A binder for this site on photosystem I assembly protein Ycf3, from Microcystis aeruginosa, faces mixed chemistry: helices expose tyrosines and aliphatic side chains, while adjoining loops offer glutamines and glutamates. Covering the greasy surface means also displacing water from polar groups that need partners.

The target sequence was: MAYLNRGVLYYHQQQEPDLALSDYNQAININPREAQAYANRGVLYYYRQEREKAIRDLRQAAELFRQQGDAFYEEIMKVLRELGAV

The starting antibody Fv was: VH: QVQLVQSGAEVKKPGASVKVSCKASGYTFTDYSMNWVRQATGQGLEWMGGMNPKSGNTGYAQKFQGRVTMTTNTAISTAYMELSSLRSEDTAVYYCVRLSYYSSSDGTDGYFDPWGQGTLVTVSS VL: QSVLTQPPSASGTPGQRVTISCSGSSSYFRLFGVSWYQQLPGTAPKLLIYSNNKRPSGVPDRFSGSKSGTSASLAIGGLQSEDEADYYCAAPLLKGGAGGVFGGGTRLTVL

Structure prediction before any mutation:
Amino acid sequence: MAYLNRGVLYYHQQQEPDLALSDYNQAININPREAQAYANRGVLYYYRQEREKAIRDLRQAAELFRQQGDAFYEEIMKVLRELGAV
Amino acid sequence: QVQLVQSGAEVKKPGASVKVSCKASGYTFTDYSMNWVRQATGQGLEWMGGMNPKSGNTGYAQKFQGRVTMTTNTAISTAYMELSSLRSEDTAVYYCVRLSYYSSSDGTDGYFDPWGQGTLVTVSS
Amino acid sequence: QSVLTQPPSASGTPGQRVTISCSGSSSYFRLFGVSWYQQLPGTAPKLLIYSNNKRPSGVPDRFSGSKSGTSASLAIGGLQSEDEADYYCAAPLLKGGAGGVFGGGTRLTVL
């Protein structure tokens, strides 16, 4: 079981992918503007050969990082370009 | 405890196909993607592709697209890699390997563990 | 460049510390973690380091990993003769496929 708490680690370290998905889903439910949680879930989907879900999450992460002025936006856009999603 | 056991060595002629099996035990087979990596003698590791046994989705390295097919039989926790139109350059050890995950607030990182013992495929006239 | 680059060889004497580099793009290293593998002659690769700097159970703490910017490093302290092997870094290759990508490998010789 994982959760997001303000200023604290928001999920447990996970080696079980379904538990990791559950943790990221809950983190997003608690804070739907948490850009890193979308990036993390997108990468998990990518490793699981879930390309369309990965792209959807990476796009959301990129937009949130852009709105927050975080330079990570540019790195995620490079990844999306390599995936043919921009 | 987690273990991948591969089928035995194969000798093939150019133009034939080979199908290597990989039986998994000690974990929930459908939770992790299965990947295939080959290594020609004296050469580096070359990723060929991966498959999600739950969805059936695959991703192949472009070099092998059109020649490789990765499948599973989830009832017996077994993955298969078939490579067609074999050439002498396909002589290599073929490994199955599970893609494992480490997830935290900082990221989701994939890594290859465990590895099968390898299957030597020799392509010679 | 989307390819992971390793020096083709490295060497050291017993007791020394050796570092093996793995260079890639920033997008690979910020979004994707790096893992390291040891391959002894005639054997399958074995996981040494995952998630940049973490050791699985059974790997001695003289093996360590780090990542900074576009580069990752494997360090082997207290070098031993049985450390003579090939070492590979890995991170996903986005171009041309879905899944991991390996560096070219580094052959470590213990003199």
């Amino acid at each position: 079981m994982a959760y997001l708490n303000r200023g604290v680690l928001y999920y447990h370290q996970q080696q079980e992918p379904d538990l990791a998905l559950s943790d990221y889903n809950q983190a997003i439910n608690i804070n739907p503007r948490e850009a890193q949680a979308y990036a993390n879930r997108g990468v998990l989907y990518y490793y699981r050969q879930e390309r369309e879900k990965a792209i959807r999450d990476l796009r959301q992460a990129a937009e949130l990082f852009r709105q927050q002025g975080d330079a990570f936006y540019e790195e995620i856009m490079k990844v999306l370009r390599e995936l043919g999603a921009v | 405890q987690v273990q991948l056991v591969q089928s035995g060595a194969e000798v093939k002629k150019p133009g034939a196909s080979v199908k290597v099996s990989c039986k998994a035990s000690g974990y929930t087979f459908t939770d992790y993607s299965m990947n295939w990596v080959r290594q020609a003698t004296g050469q580096g590791l070359e990723w060929m592709g991966g498959m999600n046994p739950k969805s059936g989705n695959t991703g192949y390295a472009q070099k092998f697209q059109g020649r490789v097919t990765m499948t599973t039989n989830t009832a017996i926790s077994t993955a298969y890699m078939e490579l067609s139109s074999l050439r002498s350059e396909d002589t290599a050890v073929y490994y199955c390997v599970r893609l494992s995950y480490y997830s935290s607030s900082d990221g989701t990182d994939g890594y290859f563990d465990p590895w099968g013992q390898g299957t030597l495929v020799t392509v010679s006239s | 460049q989307s390819v992971l680059t390793q020096p083709p060889s490295a060497s050291g004497t017993p007791g020394q510390r050796v570092t093996i580099s793995c260079s890639g793009s920033s997008s690979y290293f910020r979004l994707f973690g790096v893992s390291w593998y040891q391959q002894l002659p005639g054997t399958a690769p074995k996981l040494l380091i995952y998630s940049n700097n973490k050791r699985p159970s059974g790997v001695p703490d003289r093996f360590s990993g780090s990542k900074s910017g576009t580069s990752a490093s494997l360090a082997i302290g207290g070098l031993q003769s049985e450390d003579e092997a090939d070492y590979y870094c890995a991170a996903p290759l986005l171009k041309g496929g879905a899944g991991g990508v390996f560096g070219g490998g580094t052959r470590l010789t213990v003199l």

Every structure here was computed, and every verdict on binding was inferred from those models without measurement. Numbering runs sequentially along each chain rather than by an antibody convention. Binder residues are marked heavy or light; unmarked residues belong to the target. Each variant was built on, and compared with, the best design so far, called the template.

The first variant combined heavy G107->S, light F32->Y and light L93->M. The glycine and leucine backbones had hydrogen-bonded to Y24 and Y46 respectively, and the phenylalanine had rested against V43, Y46 and Y47. This was a much poorer predicted binder, with no reliable pose. Burying a new hydroxyl may have been costly, but no edit could be singled out.

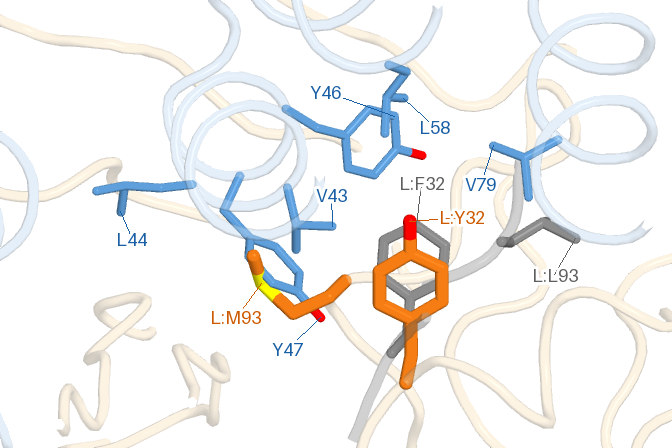
Light F32->Y and L93->M overlaid on the template's pose near V43, Y46 and Y47, with old side chains gray, new ones orange and target residues blue. The close-ups each come from a single predicted structure, whose polar contacts are dashed; the text goes by what most predictions agree on, which may be fewer bonds.

Heavy Y101->L replaced a ring touching P17, L44, Y47 and R48, while light L31->I altered a side chain touching V43, F72 and V79. The pair made a poorer predicted binder. Heavy L101 lost L44, and light I31 left V43 for E75 and I76. Either shift may have loosened the cover over the adjacent hydrophobic residues V43 and L44.

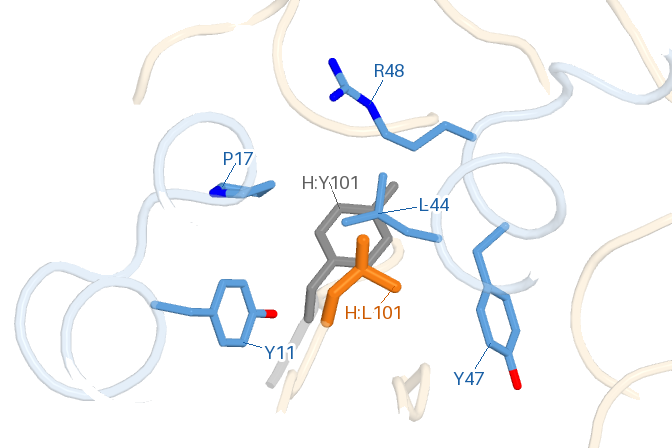
Heavy Y101->L beside P17, L44, Y47 and R48.

Next came heavy G50->R, heavy L99->T and light Y50->F. The leucine had leaned on Y47, whereas the glycine only grazed Q49 and the tyrosine Q15. A far poorer predicted binder resulted, and it could not be placed with confidence. Crowding by arginine or lost hydrophobic contact with Y47 were possible causes.

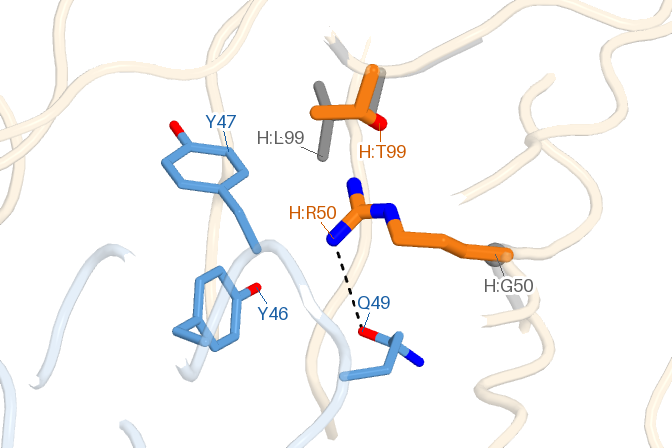
Heavy G50->R and L99->T with Y46, Y47 and Q49.

Heavy G59->Y, S105->W and G110->D changed residues whose backbones bonded to Q49, N40 and Y47 respectively; the serine also touched Y11. This variant was a much poorer predicted binder and lacked a trustworthy pose. All three edits added bulk where the main chain approached the target, which may have obstructed docking.

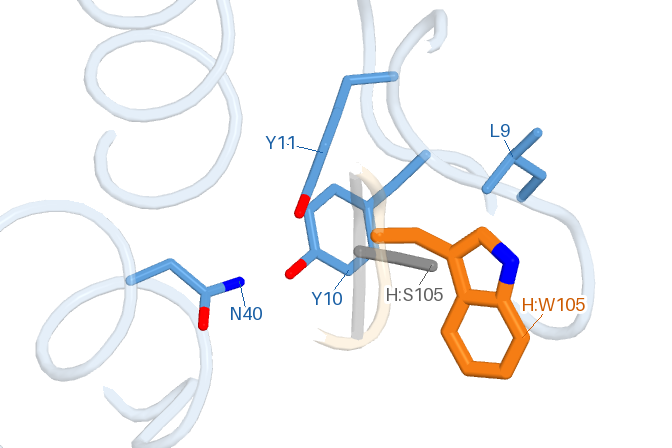
Heavy S105->W overlaid on the template's pose near Y11 and N40.

Another variant carried heavy N52->R, heavy G110->V and light G97->V. The asparagine had bonded to E50 and the R48 backbone, and the glycine backbones to Y47 and Y46 respectively. It proved a far poorer predicted binder, with no dependable complex to inspect. Valine cannot easily adopt some of glycine's backbone angles, so loop strain was plausible, as was losing the asparagine's bonds.

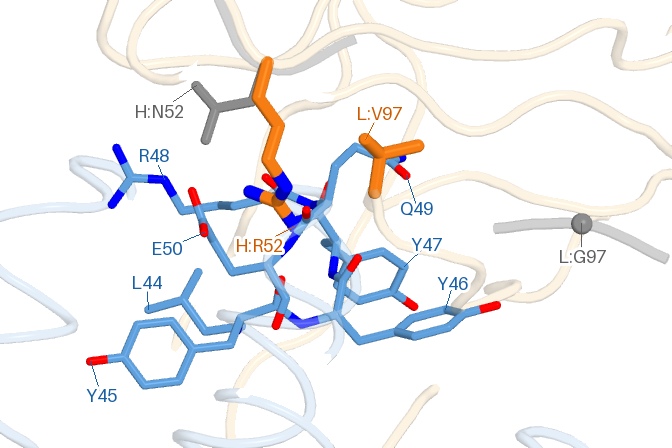
Heavy N52->R and light G97->V overlaid on the template's pose near Y46, R48 and E50.

Heavy Y101->I was tried alone, replacing the ring that lay against P17, L44, Y47 and R48. It was a better predicted binder and became the template. Isoleucine gave up R48 but held the rest, including L44, which leucine had lost. A compact, beta-branched side chain apparently suited this hydrophobic patch.

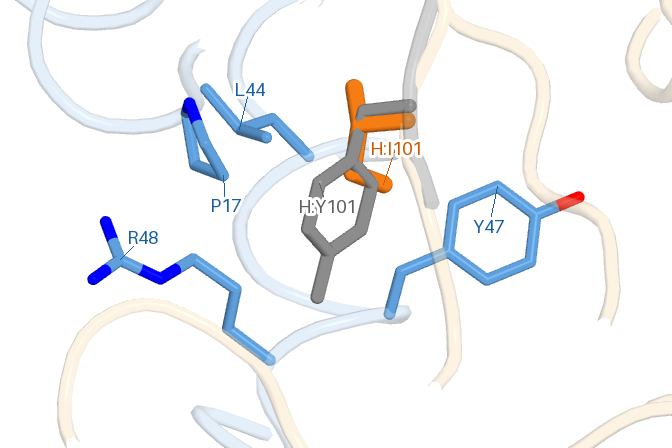
Heavy Y101->I among P17, L44, Y47 and R48.

Heavy S105->E was paired with light G99->L. The serine had touched Y11 and bonded through its backbone to N40; the glycine backbone had bonded to Y46. Together they gave a better predicted binder, and both were carried forward. Glutamate kept serine's contacts, while leucine settled against Y46, Y47 and Q49 as nearby hydrogen bonds rearranged. That added packing seemed the likelier benefit, although neither edit was isolated.

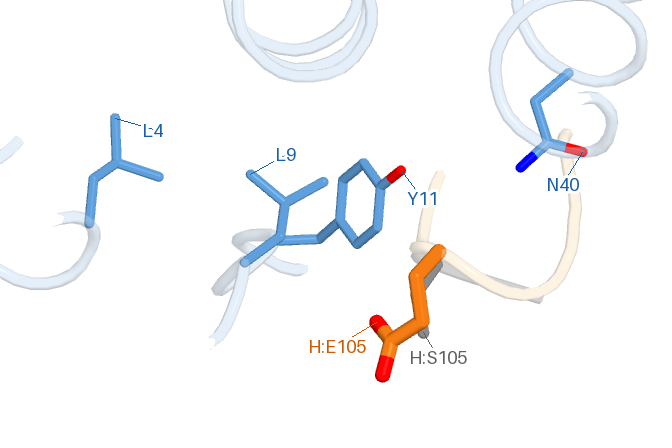
Heavy S105->E next to Y11 and N40.

The next edits were heavy S55->Y, heavy G107->T and light L94->Y. Serine had bonded to E50 and the glycine backbone to Y24, while leucine nestled among Y46, V79, E82 and L83. The outcome was a poorer predicted binder. Heavy T107 preserved its backbone bond, but heavy Y55 merely rested on E50 and light Y94 only skimmed E82 and L83. Either tyrosine may have fitted badly.

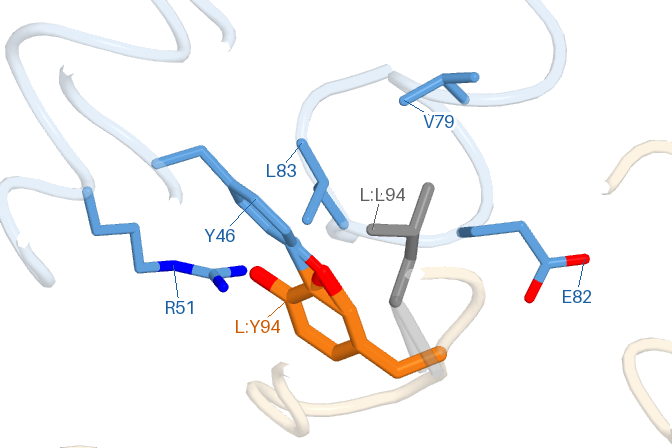
Light L94->Y with Y46, V79, E82 and L83.

Heavy N57->D, light Y28->H and light L31->P replaced, in order, a hydrogen-bond partner of E50, a ring bonded to and resting on E82, and the leucine against V43, F72 and V79. This made a poorer predicted binder. Histidine moved to K78, proline held no steady contact, and E50 lost its bonds to heavy positions 52, 55 and 57. Repulsion between aspartate and E50, and the vacated hydrophobic patch, could both have contributed.

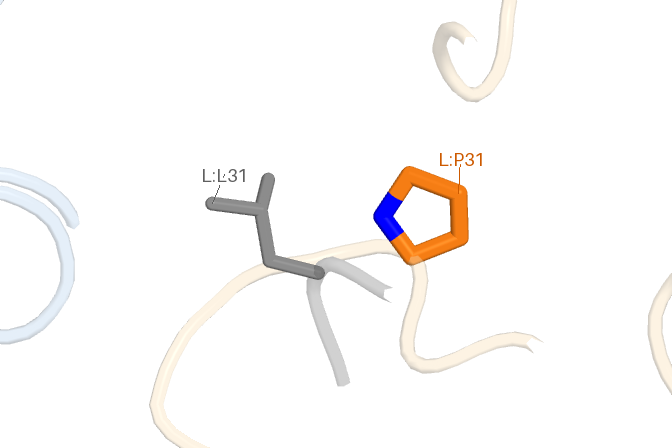
Light L31->P, with the old binder overlaid on the new pose and no target residue near enough to draw.

Light L94->I and A98->P altered the leucine contacting Y46, V79, E82 and L83 and the alanine whose backbone bonded to Y46. The variant was a poorer predicted binder. Isoleucine retained only E82, and proline scarcely reached Y46. Changed branching probably spoiled the packing, while proline, which lacks an amide hydrogen and restricts the backbone, may have disrupted the bond.

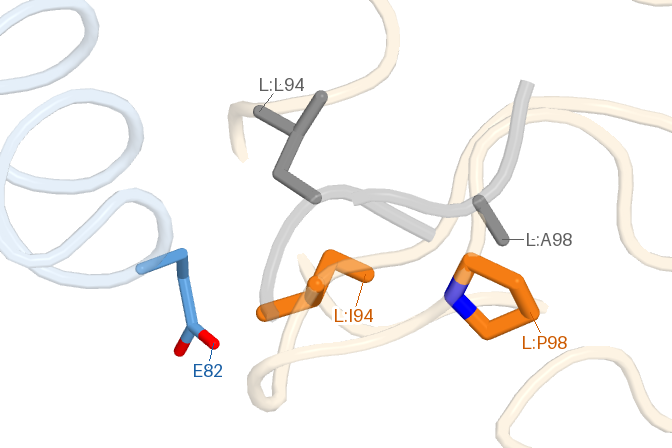
Light L94->I and A98->P near E82, with the old binder overlaid on the new pose.

Heavy D31->N and N57->T followed. The aspartate had sat near the similarly charged E16 and D18, its backbone bonded to R48; the asparagine had bonded to E50. A poorer predicted binder emerged. Both new residues made only glancing contacts, and heavy N52 and S55 also let go of E50. Any electrostatic relief was apparently outweighed by the lost hydrogen bonds.

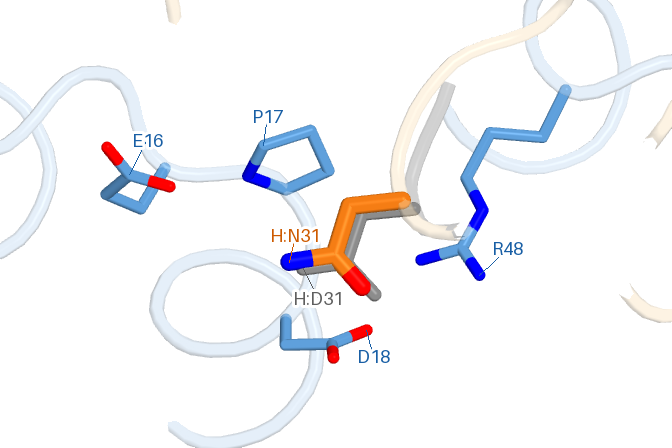
Heavy D31->N beside E16, P17, D18 and R48.

Heavy T108->D came with two reversions, heavy I101->Y and light L99->G. Threonine had bonded to Y24 and the N40 backbone while touching V43 and L44. In this template the isoleucine met Q15, P17 and L44, and the leucine Y46, Y47 and Q49. The combination was a much poorer predicted binder, without a credible pose. Both restored residues had permitted docking before, so suspicion fell on burying aspartate's charge against hydrophobic surface.

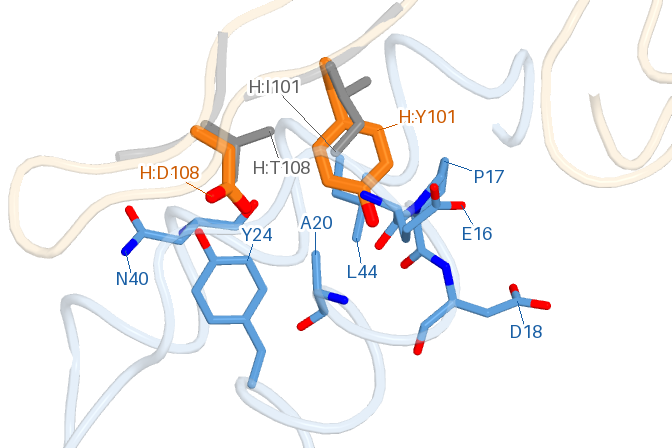
Heavy I101->Y and T108->D overlaid on the template's pose near P17, Y24, N40 and L44.

Heavy G107->S, at the backbone bond to Y24, was combined with light L31->F, at the contact with V43, F72 and V79. This was a far poorer predicted binder. Yet serine kept the bond, and phenylalanine kept leucine's partners and added L58. Some contacts elsewhere slipped, including light R30 on F72, but the contacts did not explain so large a drop.

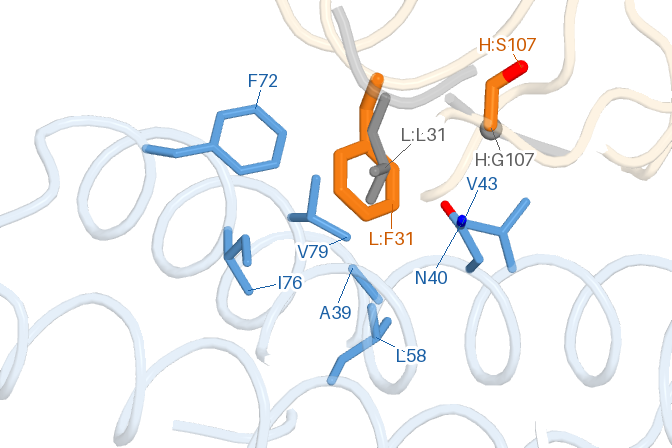
Light L31->F and heavy G107->S with V43, L58, F72 and V79.

Heavy Y102->G removed a side chain that bonded to Q13 and lay against Q13 and Q15. Alone, it produced a poorer predicted binder. Glycine only brushed Y11, heavy S103 lost its backbone pairing with Q14 and its packing against Y24, and heavy S104 lost its bond to Y24. The tyrosine probably helped hold this stretch of loop in place.

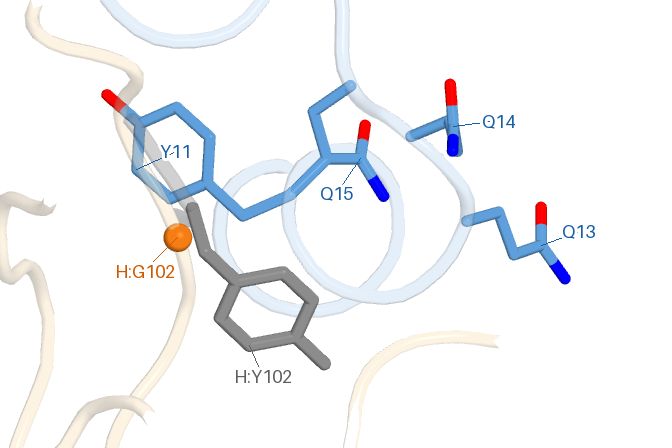
Heavy Y102->G near Y11, Q13, Q14 and Q15.

Heavy D31->S, S33->T and G107->I were made together. The aspartate had faced E16 and D18 with its backbone bonded to R48, the serine had touched R48 and bonded to the Y47 backbone, and the glycine backbone had bonded to Y24. The result was a better predicted binder, and all three edits entered the template. Heavy S31 now hydrogen-bonded to D18 and kept R48, while the other two positions retained their contacts. Trading repulsion for a bond was the most plausible gain, though it was not tested separately.

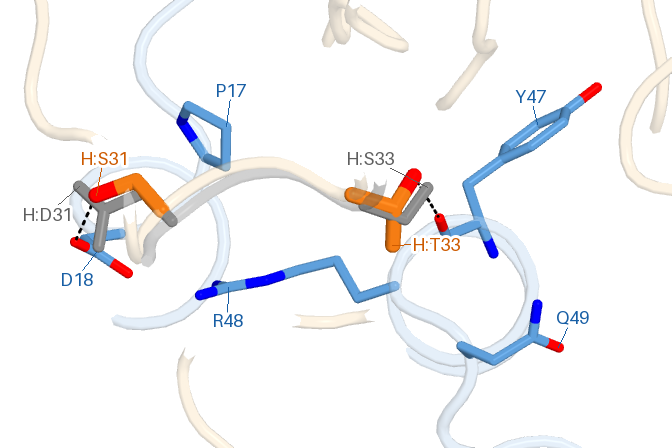
Heavy D31->S and S33->T with D18, Y47 and R48.

Light S27->T changed a residue that had no lasting target contact in the template. It was about as good a predicted binder, and the template stood. Threonine found no steady partner either, so its extra methyl group presumably mattered little.

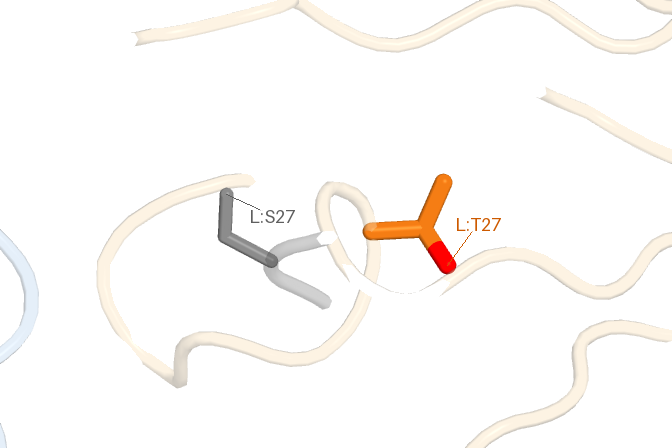
Light S27->T, with the old binder overlaid on the new pose and no target residue within drawing range.

The best design carried heavy D31->S, S33->T, Y101->I, S105->E and G107->I, plus light G99->L. It was a far better predicted binder than the start, with a confidently modelled interface.

Its sequence was: VH: QVQLVQSGAEVKKPGASVKVSCKASGYTFTSYTMNWVRQATGQGLEWMGGMNPKSGNTGYAQKFQGRVTMTTNTAISTAYMELSSLRSEDTAVYYCVRLSIYSSEDITDGYFDPWGQGTLVTVSS VL: QSVLTQPPSASGTPGQRVTISCSGSSSYFRLFGVSWYQQLPGTAPKLLIYSNNKRPSGVPDRFSGSKSGTSASLAIGGLQSEDEADYYCAAPLLKGGALGVFGGGTRLTVL

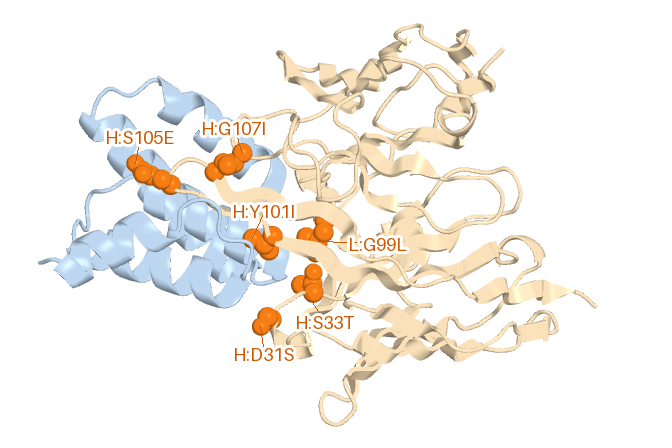
The final complex, with the target pale blue, the binder pale orange and side chains that differ from the start as orange spheres.

For this target, the predictions favored closely fitting aliphatic side chains: isoleucine at heavy 101 against P17, L44 and Y47, and leucines at light 31, 94 and 99 across V43, Y46, Y47, F72 and V79. Around these, they favored small, neutral hydrogen-bonding groups, with heavy S31 facing D18, heavy N52, S55 and N57 surrounding E50, and heavy T108 bridging Y24 and N40. Tyrosine was preferred to glycine at heavy 102, whereas heavy 105 and 107 bonded through their backbones and could accept some larger side chains.

The models argued against acidic residues beside D18, E50 or the V43 and L44 patch, and against aromatic rings, altered branching or proline where these replaced the well-seated light-chain leucines. Because most edits came in groups, these preferences remain inferences, best isolated at heavy 101 and 102.